Student: What is the target?

Tutor: A phage gp6-like head-tail connector protein. Its site combines helices with a neighbouring strand surface.

Student: Here is the target sequence: MDKEHIVNQVKLLIPNNNENPDYDKIIDFTVDKIMNDIANYCNIPIDELPNELSTVVVNMTVQAIKVNGFLDGESATNIQSLNEGDTSVTFKPMSDIYLALQGLNPITDNYTNILNNFRRLPE

And the starting design, a two-helix minibinder: SLEALLAKVRRSLRIAKMLIEQSRGPGPFNRRLRKLAEEDYREALAAERKVLELIERRRREEYGEGGEEENQ

This is the structural model for those sequences.
């Protein structure tokens, strides 16, 4: 399975209209998470994932990002700043997003129907 | 407030450290997660140093100016 192709397809479906500076990083890591979870579910080495699953990976990635709001702009929640007199501190906590992605269970019942066709038994 | 920001920065430090520990295992996903968490840890640590510096500067300005200004 070609990860670069998947990332490009996700970018077509979720364009960077808000100019989020972490756009590439968030999409790239979400694709990694989805591919890893599918590989584990199917018991297939990640580098041997069938190309037939590429559309499933794209759709699951787009859904995960939109439902969880991972790209809902720099304006929303990731930038903390304080201005007081001549002092200014800006901080962007990305670890909350990484923690949410690590704990995500993206494989729902409608996806298991498709994925079960590709599952490999151990041995 | 600077104290509220410090608390948020310290929360992020704890989360980043936890992600680094949880990503020790083998495989490309764990390597990617650890790299991202280590990057965020370094950025949060730099932010903590800045906030602590500003808290200390505010404290010095409240006491130091009073003391220094009386000694003409």

Tutor: All structures and binding outcomes here are computed, not measured.

Student: True or false: with Leu33→Phe/Glu39→Leu, the binder no longer binds as well as the starting design.

Tutor: True, predicted binding is weaker. In the second helix, Leu33 lies against target Phe29 and Gln102, and Glu39 pairs with target Lys25. The variant has no reliable placement, so the cause is unclear.

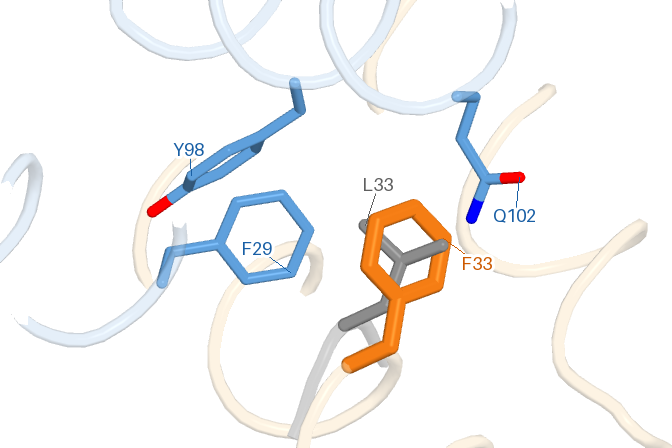
Leu33→Phe beside target Phe29, Tyr98 and Gln102, with the old side chain gray, the new orange and the target blue. Here and below, any dashes link polar atoms that lie close in one sampled model; the text counts only contacts that most of the models share.

Student: Will Leu19→Trp/Val51→Leu let it engage more strongly?

Tutor: No, less strongly, the prediction says. First-helix Leu19 nestles against target Ser95, Tyr98 and Leu99, while Val51 grazes target Val89. Larger side chains may crowd the fit, but the pose is too uncertain to tell.

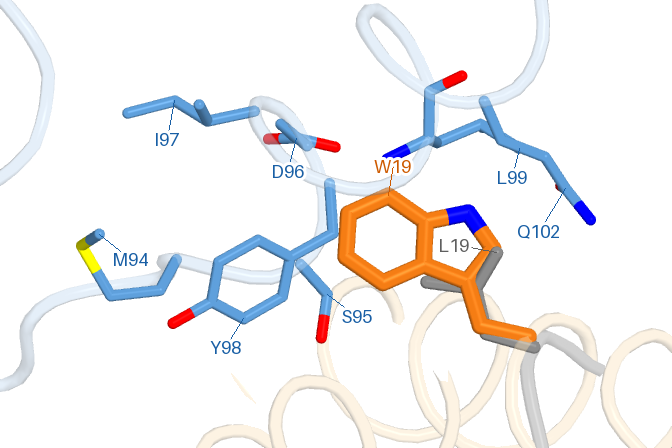
Leu19→Trp, overlaid on the earlier pose, near target Ser95, Tyr98 and Leu99.

Student: Would Phe29→Tyr/Leu36→Met leave it binding any differently?

Tutor: No, essentially no differently in the model. Tyr29 trades contact with the target's own Phe29 for a hydrogen bond to target Gln102. Met36 keeps leucine's neighbours.

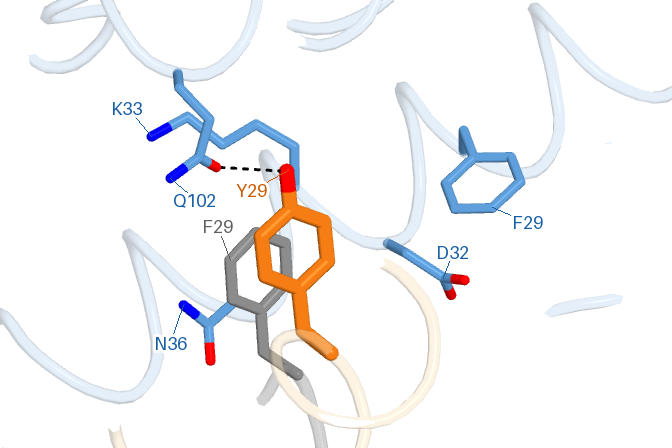
Phe29→Tyr with target Phe29, Lys33 and Gln102.

Student: Is binding better after Leu2→Ser/Leu36→Ala, or not?

Tutor: Better, yes, as predicted; this becomes the current lead. Ser2 largely releases target Leu82. Ala36 leaves target Lys25 but keeps target Phe29 and Tyr98, and binder Leu33 and Asp40 now reach that tyrosine. Less bulk may let the helix settle closer.

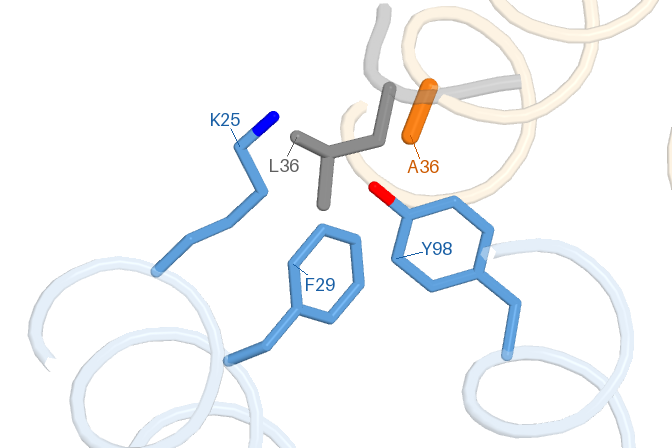
Leu36→Ala with target Lys25, Phe29 and Tyr98.

Student: What consequence does Phe29→Glu/Ala44→Trp have?

Tutor: Predicted binding becomes far weaker, with no dependable pose. Glutamate could be repelled by target Asp32, which the ring used to touch, and tryptophan may not fit where alanine meets target Phe91.

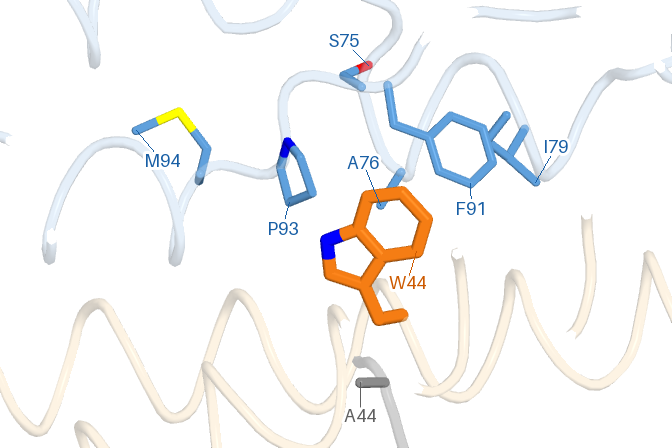
Ala44→Trp near target Ile79, Phe91 and Pro93.

Student: With Arg32→Lys/Leu33→Met, would you call the result a stronger or weaker binder?

Tutor: Stronger, by prediction, so both are kept. Lys32 preserves the salt bridges to target Asp28 and Asp32 and adds packing against the latter. Met33 touches target Phe29, Tyr98 and Gln102, as leucine does; its flexibility may suit those rings.

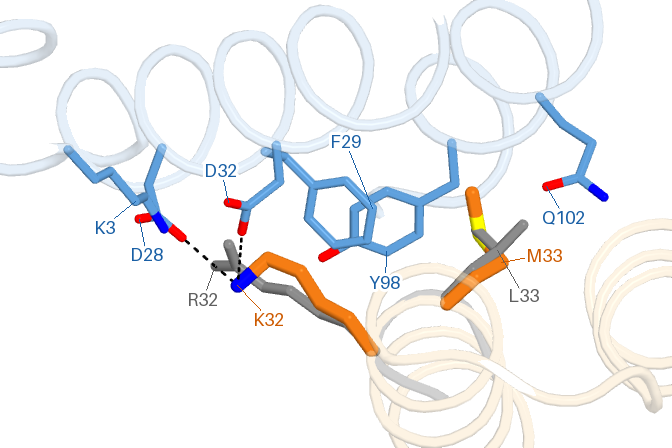
Arg32→Lys/Leu33→Met with target Asp28, Phe29, Asp32 and Tyr98.

Student: True or false: with Ala16→Glu/Ser23→Ala, it no longer binds as well as the current lead.

Tutor: False; it is expected to bind about as well. Glu16 makes fuller contact with target Ser95, whose hydrogen bonding switches from binder Asp40 to Ser12. Position 23 still only skims target Gln102.

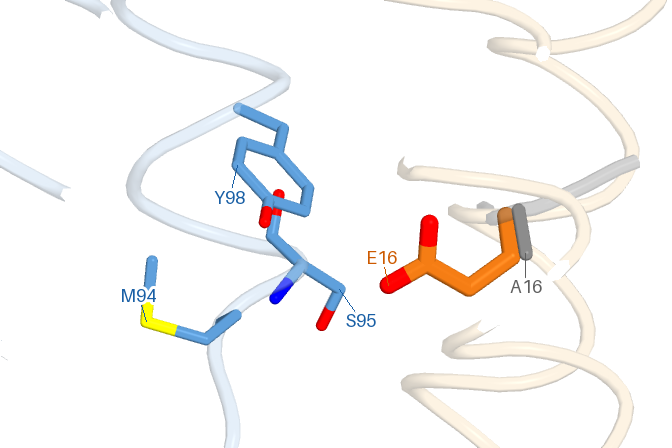
Ala16→Glu near target Met94, Ser95 and Tyr98.

Student: Will Ser12→Arg/Phe29→Ile let it engage more strongly?

Tutor: No, far less strongly in the model. Arg12 gains a salt bridge to target Asp96, but binder Arg11 loses its own. Ile29 misses target Lys33, and the binder shifts, pulling its Leu5 off target Gln80 and Val89.

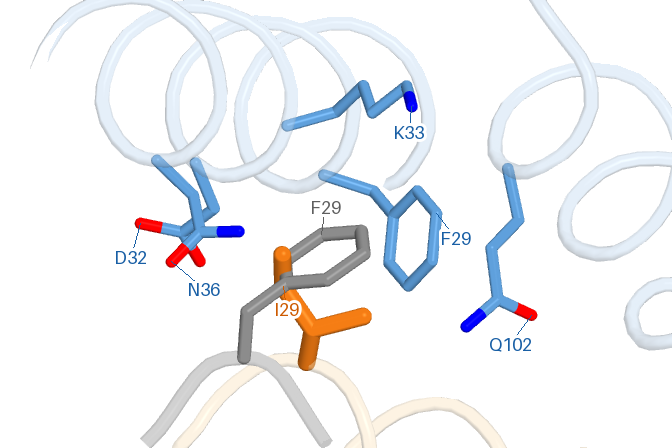
Phe29→Ile with target Phe29, Asp32, Lys33 and Asn36.

Student: Would Ser12→Ala/Lys50→Ser leave it binding any differently?

Tutor: No, the prediction hardly moves. Position 12 still touches target Phe91, and position 50 target Val89, so neither the hydroxyl nor the charge seems essential here.

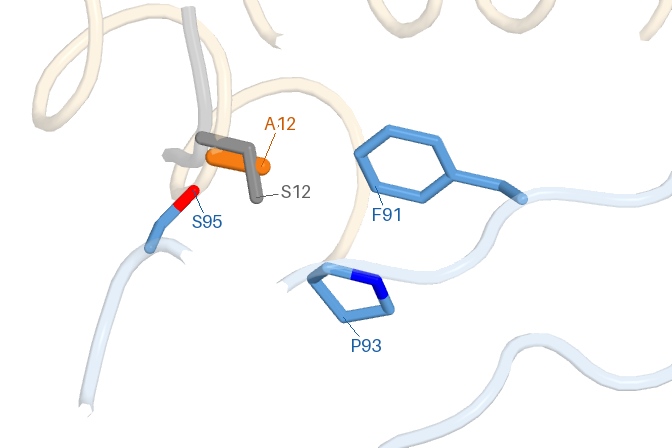
Ser12→Ala near target Phe91, Pro93 and Ser95.

Student: Is binding better after Lys8→Arg/Phe29→Tyr, or not?

Tutor: Not better; predicted binding is about unchanged. Arg8 rests on target Gln80 without lysine's hydrogen bond. Tyr29 keeps phenylalanine's partners, suggesting that either ring serves.

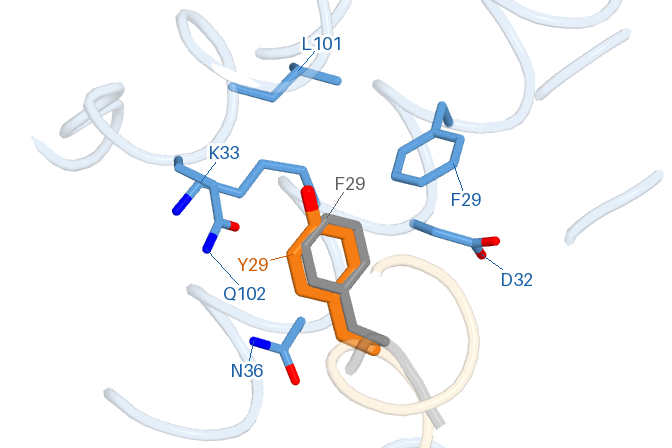
Phe29→Tyr with target Phe29, Asp32, Lys33 and Asn36.

Student: What consequence does Gln22→Arg/Asp40→Leu have?

Tutor: Computed binding becomes stronger, making this the current lead. Arg22 lies along target Gln102, which glutamine only brushes. Leu40 exchanges hydrogen bonds with target Met94 and Ser95 for packing on Ser95, which now bonds to binder Ser12. Not having to bury a charge may help, though either replacement could be responsible.

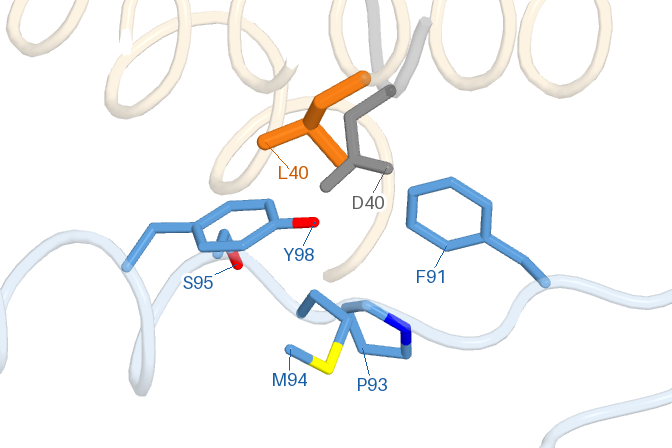
Asp40→Leu near target Phe91, Met94, Ser95 and Tyr98.

Student: With Ala36→Phe/Val51→Ile, is it a stronger or weaker binder?

Tutor: Weaker, the model says. Phe36 reaches target Lys25 besides Phe29 and Tyr98. Ile51 stays on target Val89, but binder Leu5 loses it. The added bulk may hinder close seating.

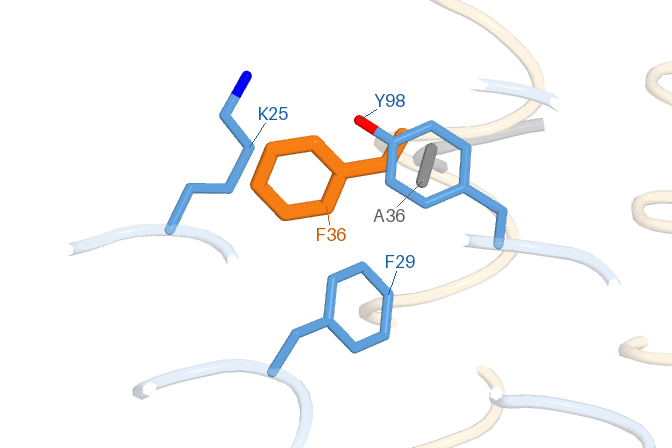
Ala36→Phe with target Lys25, Phe29 and Tyr98.

Student: True or false: with Met33→Leu/Ala36→Phe, it no longer binds as well as the current lead.

Tutor: True, it is predicted to bind far less well. Phe36 again reaches target Lys25, while Leu33 loses target Phe29 and Tyr98, keeping only Gln102. Perhaps branched leucine accommodates a neighbouring ring less easily than methionine does.

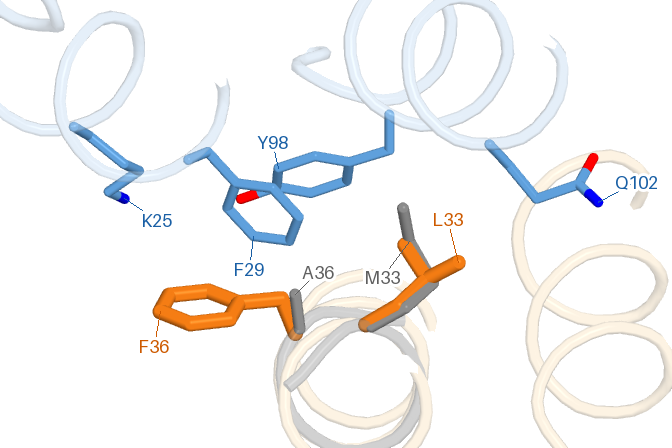
Met33→Leu/Ala36→Phe with target Lys25, Phe29, Tyr98 and Gln102.

Student: Will Ser2→Val/Phe29→Leu let it engage more strongly?

Tutor: No, less strongly, by prediction. Val2 restores packing on target Leu82, but Leu29 loses target Phe29. Leucine may cover this patch less well than a broad ring.

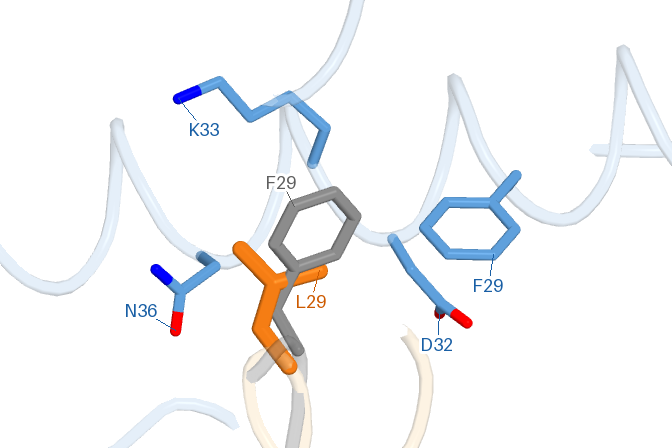
Phe29→Leu with target Phe29, Asp32, Lys33 and Asn36.

Student: Would Ser1→Arg/Val9→Leu leave it binding any differently?

Tutor: Yes, more weakly in the model. At the binder's tip, Arg1 finds no lasting partner, whereas serine grazes target Gln80 and Leu82. Leu9 meets target Phe91 as valine does. These contacts don't explain the decline.

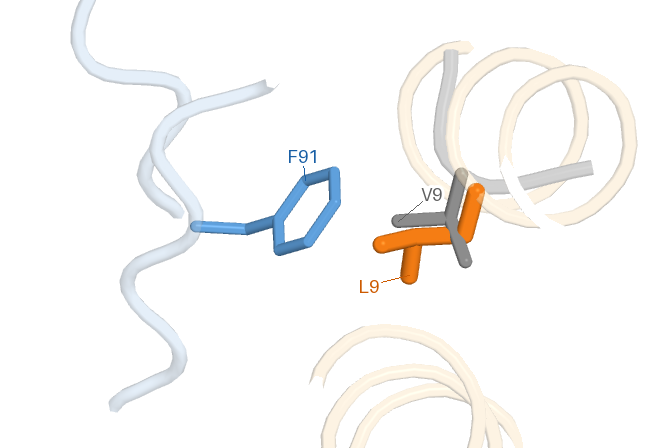
Val9→Leu beside target Phe91.

Student: Is binding better after Ser23→Thr/Glu43→Lys, or not?

Tutor: Not better; the prediction is much the same. Thr23 still skims target Gln102, and Lys43 loses a faint contact with target Phe91. Both positions seem peripheral.

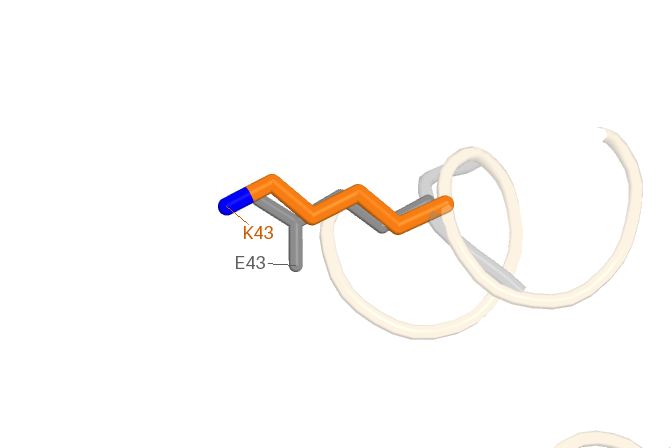
Glu43→Lys, with no target residue close enough to be drawn.

Student: Which design is best overall?

Tutor: The one carrying Leu2→Ser/Gln22→Arg/Arg32→Lys/Leu33→Met/Leu36→Ala/Asp40→Leu. It is predicted to bind far better than the start, with a confidently modelled interface.

Its sequence is: SSEALLAKVRRSLRIAKMLIERSRGPGPFNRKMRKAAEELYREALAAERKVLELIERRRREEYGEGGEEENQ

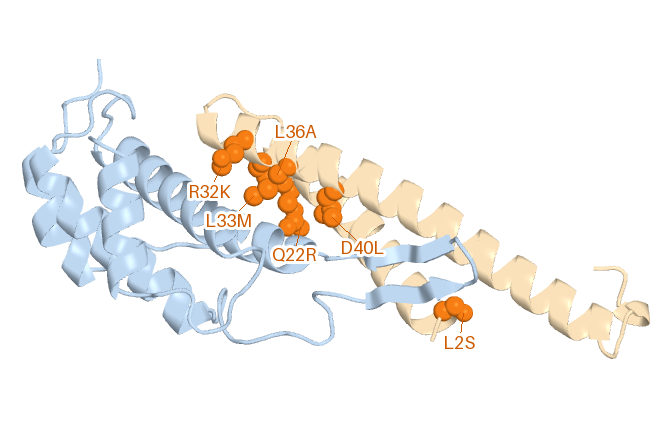
The final complex, target pale blue and binder pale orange, with side chains that differ from the start as orange spheres.

Student: So what does this target want from a binder?

Tutor: Replacements come in pairs, so individual preferences are inferred. Around target Phe29 and Tyr98, the predictions favor an aromatic ring at binder position 29, flexible methionine at 33 and small alanine at 36, with lysine at 32 facing target Asp28 and Asp32.

Along the target helix from Ser95 to Gln102, they favor aliphatic side chains at binder 15, 19 and 40, plus arginines at 11 and 22 for target Asp96 and Gln102. Binder Leu5, Val51 and Leu54 cover the strands, while compact residues at 9, 12, 44 and 47 surround target Phe91.

They disfavor designs that lose the ring at 29, put arginine at 12, or place large aromatics at 19, 33, 36 or 44.